Nanobody variants against ribosomal protein uL5

The target was large ribosomal subunit protein uL5 from Aquifex aeolicus: MSATETKYVPRLYKKYKEEVVPILQKKFNYKSPMQIPRLQKIVVNMGVGEAVQDIRQLERAVEDLRAITGQQPVITRARKSEAGFKLRKGMPIGCKVTLRKERMWDFLDKLISVALPRVKDFKGLSPRSFDGRGNYAFGIAEQIVFPEIDYDKVDRIRGMDIIINTTAETDEEAFWLLSLLGLPIRSM

The starting nanobody, numbered sequentially along its chain, was: QLQLVESGGGLVQAGGSMRLSCAASRNIVGYILGWHRQAPGKQRELVAKIGVTGTDYADSVKGRFTISRDNTKNTVYLQMNSLKVEDTAVYYCAALDLEGWRTYWGQGTQVTVSS

Backbone model:
């Protein structure tokens, strides 16, 4: 029984290897397999200064993020004092999880297949959300789109920022990588 | 360099409502966004701030103002209800980059509340 379950392969990683890689190779005429864009990590961040006034809100954000990602979040803290925003150096401002490998692929699959379809009036993700270096970032307004969140126990609607880092050198390559994986980015 | 452009200001009677908008020139993910105001002869003060989750408000506007954001439009809003003459000010949109630790400011929009 246990000897036959030596390796788990995420569904979306299989799609990447078998379907996406060949298409990217052909489209961009890469000279080496190492040039083909890959996903590096996905960072999921929940945070604002709310934690300063009520630590329980930070604790609940940590619980939501752990439930959604299956990984313990780390607390994010202000790097410097910024009086205009009522921030002090070291003040907790949120929490984040960095997802890699199998957890990254499974989260991306859940995001595409479950969470995004549940967004109210979803019209597609913005093509303007690339950083010029092949990375993509966007926000989810409500944590309740994720099935791990028990709707009956929600005390407050919380959003999150999702940052997808890739090895793509250009936004065009990243766009094709992510779109072929199924991320619903509107046309450029 | 992030650019912020406010709109929606103007003249309104006391007790009225107004919605301010702030359009960002690029992705606002990873920023704390806020509205500040400066009344004549007074120092600039934080009115409201919003990150990914959670909001915070100045005591003087709690229950009357609501900050929100729409990341698909790279836009931040301030809904102002039950306006008072004391709310008269130039309202500025601001964004704090948590990675580079820089604050970007808009040019401001005038809000005037008449009695």
């Amino acid at each position: 029984m246990s000897a036959t379950e030596t390796k788990y392969v995420p569904r979306l990683y299989k799609k990447y290897k078998e379907e996406v890689v060949p298409i990217l190779q052909k489209k961009f005429n890469y000279k080496s397999p190492m040039q083909i864009p890959r996903l590096q990590k996905i960072v999921v961040n929940m945070g604002v200064g709310e934690a300063v006034q009520d630590i329980r809100q930070l604790e609940r954000a940590v619980e939501d993020l752990r439930a959604i990602t299956g990984q313990q979040p780390v607390i994010t803290r202000a790097r410097k004092s910024e009086a205009g925003f009522k921030l002090r150096k070291g003040m907790p401002i949120g929490c984040k999880v960095t997802l890699r490998k199998e957890r990254m692929w499974d989260f991306l699959d859940k995001l595409i297949s479950v969470a995004l379809p549940r967004v109210k009036d979803f019209k597609g993700l913005s093509p303007r959300s690339f950083d010029g270096r092949g990375n993509y970032a966007f926000g989810i307004a409500e944590q309740i789109v994720f099935p791990e969140i028990d709707y009956d126990k929600v005390d407050r609607i919380r959003g999150m920022d999702i940052i997808i880092n890739t090895t793509a050198e250009t936004d065009e390559e990243a766009f094709w990588l992510l779109s072929l994986l199924g991320l619903p980015i509107r046309s450029m | 360099q992030l650019q912020l452009v406010e709109s929606g200001g103007g003249l309104v009677q006391a007790g009225g409502s107004m919605r301010l908008s702030c359009a960002a020139s690029r992705n606002i993910v990873g920023y704390i966004l806020g509205w500040h105001r400066q009344a004549p002869g007074k120092q600039r003060e934080l009115v409201a701030k919003i990150g990914v989750t959670g909001t915070d408000y100045a005591d003087s506007v709690k229950g009357r103002f609501t900050i929100s954001r729409d990341n698909t439009k790279n836009t931040v809003y301030l809904q102002m209800n039950s306006l008072k003459v004391e709310d008269t000010a130039v309202y500025y949109c601001a964004a704090l980059d948590l990675e580079g630790w820089r604050t970007y400011w808009g040019q401001g929009t005038q809000v005037t509340v008449s009695s």

Every structure and binding outcome described here was predicted by computation, and none was measured.

The first variant was V29I/G51Q/E99R, and all told, it was predicted to bind far more strongly than the starting design. In CDR1, Ile29 kept valine's contacts with target Ala137, Phe138 and Asp161 and also reached Ile163. In CDR2, Gln51 settled against target Gly47, whereas glycine had lacked a steady partner. In CDR3, position 99 kept its backbone hydrogen bond to target Arg79. Binder Thr53 also gained a hydrogen bond to the backbone of target Gly159, and binder Arg69 a salt bridge with target Asp161. No single change could be credited, and all three passed into the parent sequence, the base for subsequent changes.

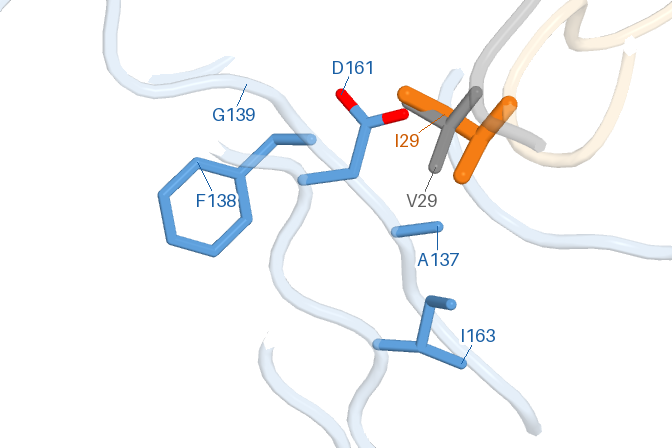
V29I is shown with the old side chain in gray, the new one in orange, and target Ala137, Phe138, Gly139, Asp161 and Ile163 in blue. Throughout, dashed lines are the polar contacts of just the one model drawn; the description keeps to bonds found in a majority of the models.

L96Q was predicted to make the nanobody a far looser binder than the parent sequence. Leu96 in CDR3 had rested against target Glu82 and Phe85, and with glutamine the complex could not be modelled reliably. A polar amide was probably a poor substitute for a hydrocarbon beside that aromatic ring. Leucine stayed.

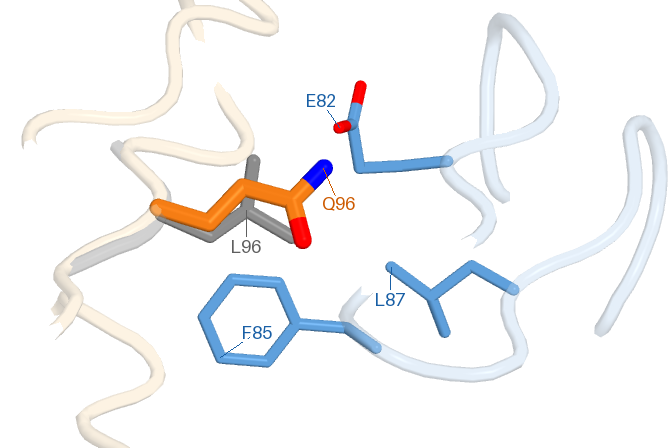
L96Q is shown near target Glu82, Phe85 and Leu87, with the old binder overlaid on the new pose.

With A95V, the modelled interaction suffered slightly. Both alanine and valine at this CDR3 position only grazed target Phe85, so the contacts did not explain the difference. Alanine was retained.

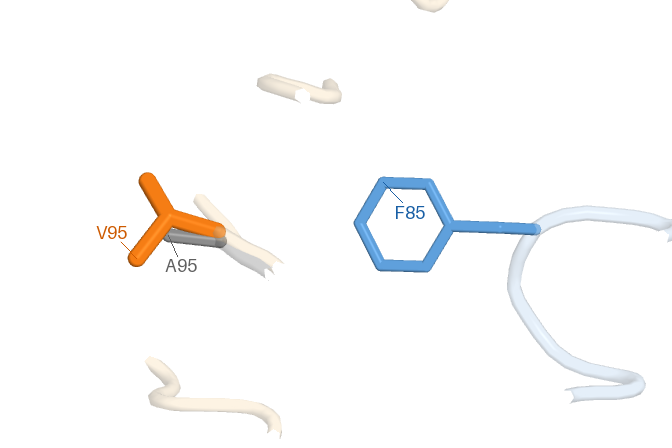
A95V is shown beside target Phe85.

The T53G variant looked, in the predictions, like a far worse binder than the parent sequence. Thr53 in CDR2 had lain against target Gly159 and hydrogen-bonded to its backbone, whereas glycine merely brushed target Gly47 through Glu50 and Arg156. Binder Ile29 also lost target Ile163, and binder Gln51 and Val52 lost target Gly47. Threonine may have anchored the loop, which flexible glycine could not do, and it was kept.

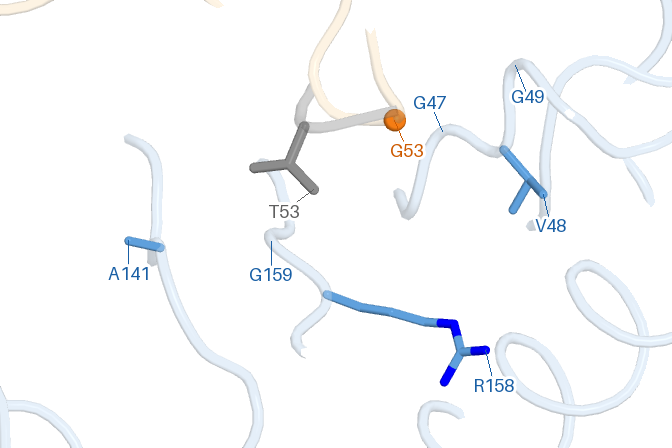
T53G is shown among target Gly47, Val48, Gly49, Ala141, Arg158 and Gly159.

All told, I29R/V52M/G54K was expected to bind much more weakly. Arg29 formed a salt bridge with target Asp161 but gave up Ile163. In CDR2, Met52 left target Gly159 and reached Asn45 and Met46, while Lys54 met target Val48 but sat near the like charge of Arg156. Binder Thr53 lost its hold on target Gly159, and binder Leu46 lost target Phe85. Crowding or repulsion may have outweighed the new contacts, and the set was dropped.

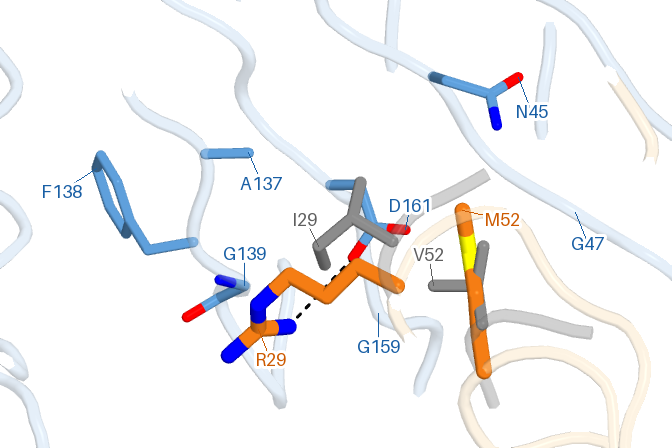
V52M and I29R are shown with target Asn45, Gly47, Ala137, Phe138, Gly139, Gly159 and Asp161.

G54A was predicted to make the nanobody a tighter binder. Glycine had only skimmed target Gly47, Gly49 and Glu50, whereas alanine leaned on Val48. Binder Gln51 also gained contact with target Ile93 and a hydrogen bond to its backbone. A methyl group plausibly suited this spot by adding nonpolar contact without lysine's length or charge. The change joined the parent sequence.

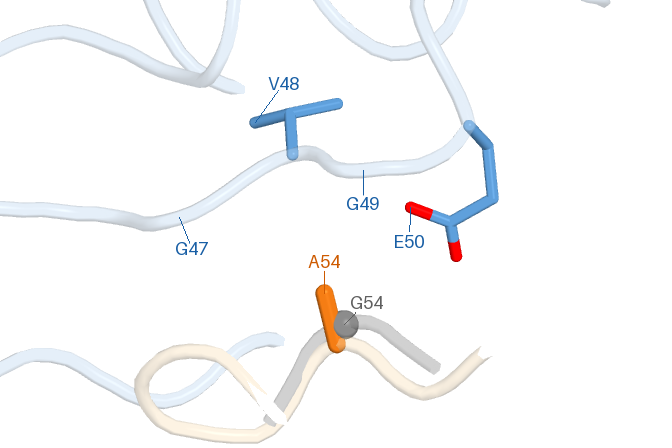
G54A is shown beside target Gly47, Val48, Gly49 and Glu50.

With R26T/I29K/V52H, the computed interaction suffered greatly. Neither residue at CDR1 position 26 had a steady partner. Lys29 lost target Asp161 and Ile163, while His52 left target Gly47 and hydrogen-bonded to Asp161 and the backbones of Ile140 and Met160. Binder Asn27 lost its bonds to the backbones of target Ser129 and Ala137. The new hydrogen bonds apparently could not repay these losses, and none of the changes was kept.

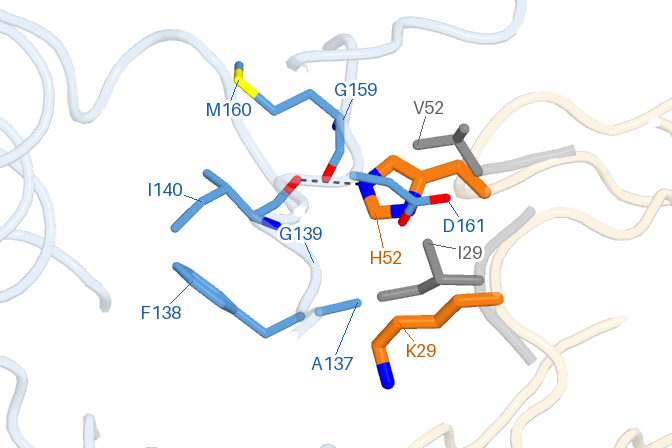
V52H and I29K are shown with target Ala137 through Ile140 and Gly159 through Asp161.

The I29V variant looked like a slightly worse binder in the predictions. Valine touched the same target residues as isoleucine, including Ile163, although binder Gln51 and Leu98 no longer pressed against target Ile93, and binder Thr72 lost target Ser126. Isoleucine's extra carbon may have filled this largely nonpolar site a little better, and Ile29 stayed.

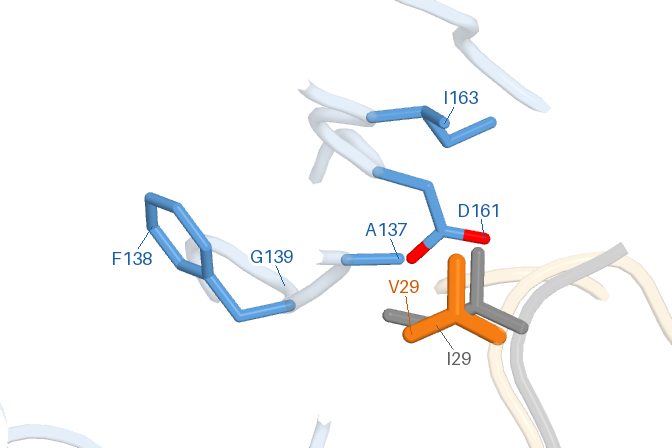
I29V is shown among target Ala137, Phe138, Gly139, Asp161 and Ile163.

Overall, R99E was predicted to bind about as strongly as the parent sequence. Both residues bonded to target Arg79 through their own backbone, which probably explained why reversing the charge mattered so little. Binder Asn27 again lost its hydrogen bonds, this time without evident cost. Arg99 remained.

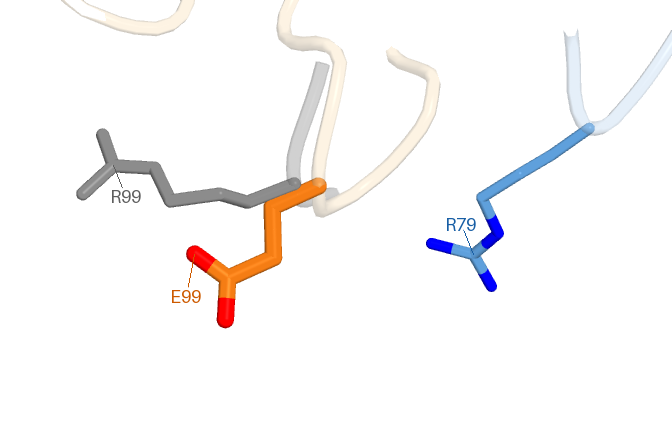
R99E is shown beside target Arg79.

G30R/I32F/V52Y was expected to make the nanobody a far looser binder. In CDR1, Arg30 reached target Ile163 where glycine had grazed Asp161, and Phe32 added target Leu87 and Ile93 to the existing Phe85 contact. Tyr52 moved off target Gly159 and Met160 toward Asn45 and Met46. Meanwhile binder Ile29, Leu46 and Gln51 lost target Ile163, Phe85 and Gly47, respectively. The three bulkier side chains may have displaced their neighbors, and the set was discarded.

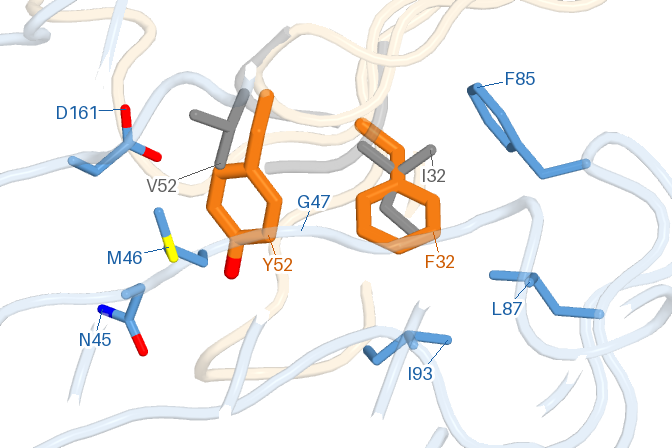
V52Y and I32F are shown with target Asn45, Met46, Gly47, Phe85, Leu87, Ile93 and Asp161.

With I32M, the modelled interaction benefited slightly. Methionine kept isoleucine's contact with target Phe85 and extended to Leu87, and binder Thr103 gained a hydrogen bond to target Glu82. A flexible, unbranched side chain probably fitted this hydrophobic patch a little better. Met32 entered the parent sequence.

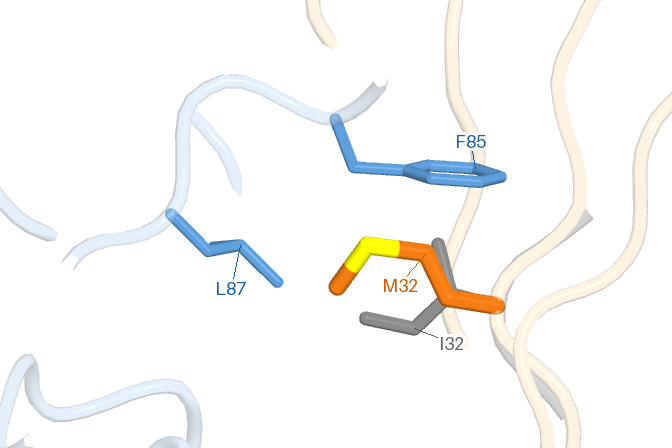
I32M is shown beside target Phe85 and Leu87.

The M32I/T53L/G100E variant looked, by prediction, like a worse binder than the parent sequence. Ile32 gave up target Leu87, and Glu100 in CDR3, like glycine, only brushed target Arg79. Leu53 touched target Ala141 and Gly159 but had no hydroxyl for the hydrogen bond, and binder Val52 lost target Gly47 and Asp161. The missing bond plausibly added to the small cost of undoing Met32, though its effect was not isolated. The parent sequence stood.

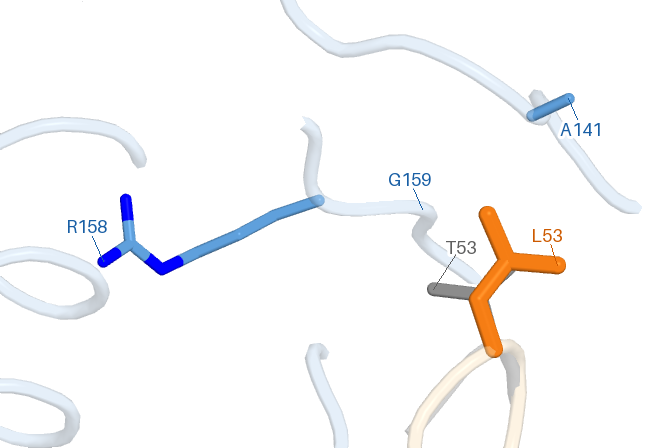
T53L is shown with target Ala141, Arg158 and Gly159.

On balance, D56S was predicted to bind much the same. Asp56 in CDR2 had lain against the like-charged target Glu50, and serine replaced that pairing with a hydrogen bond. The backbone of binder Gly100 also bonded to target Arg79. The contacts did not explain why this brought no gain, and Asp56 stayed.

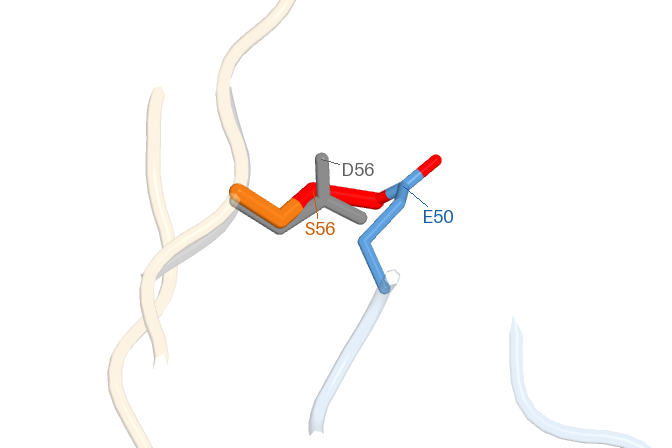
D56S is shown beside target Glu50.

Q51L/R99K/G100E was computed to leave binding neither appreciably tighter nor looser. Leu51 kept target Gly47 and traded glutamine's hydrogen bond to the Ile93 backbone for nonpolar contact with that residue. Lys99 preserved the backbone bond to target Arg79, which Glu100 hardly reached. Binder Met32 and Val52 gained contacts, perhaps offsetting those that binder Leu96 and Thr103 lost with target Glu82. These changes were not adopted.

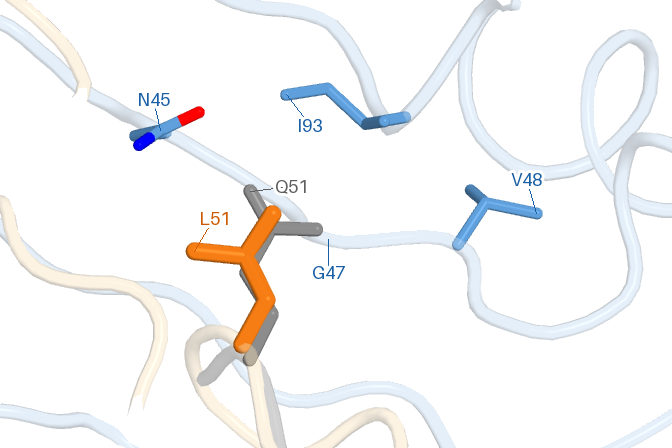
Q51L is shown among target Asn45, Gly47, Val48 and Ile93.

The best design overall carried V29I/I32M/G51Q/G54A/E99R and was predicted to bind far more strongly than the start. Its sequence was: QLQLVESGGGLVQAGGSMRLSCAASRNIIGYMLGWHRQAPGKQRELVAKIQVTATDYADSVKGRFTISRDNTKNTVYLQMNSLKVEDTAVYYCAALDLRGWRTYWGQGTQVTVSS

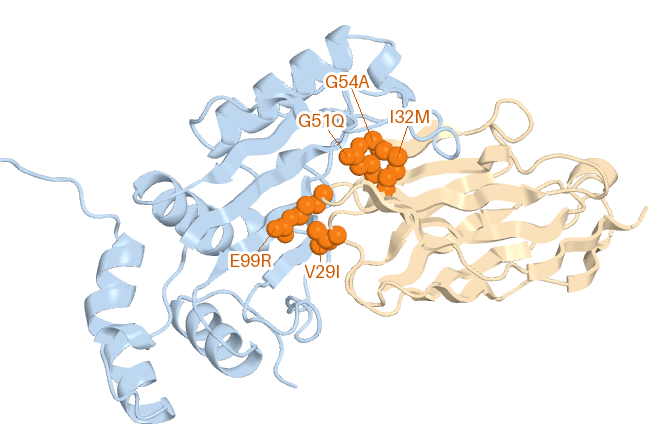
The final complex is shown with the target in pale blue, the binder in pale orange, and side chains that differ from the start as orange spheres.

The predictions favored a binder that surrounded target Phe85 and Leu87 with nonpolar side chains, including Met32, Leu46, Leu96 and Trp101. Along the target's strands, they favored isoleucine at binder position 29 against Ala137, Phe138 and Ile163, alanine at 54 against Val48, and a compact Val52 beside a Thr53 able to hydrogen-bond to the backbone of target Gly159. Binder position 99 accepted either charge, 56 accepted aspartate or serine, and 51 appeared to accommodate glutamine or leucine.

The clearest changes to avoid, according to the predictions, were polar glutamine at binder position 96 and glycine at 53. Long, positively charged residues at 29 and larger residues at 52 also appeared only in much weaker variants, but they always came with other changes, so their individual costs remained uncertain.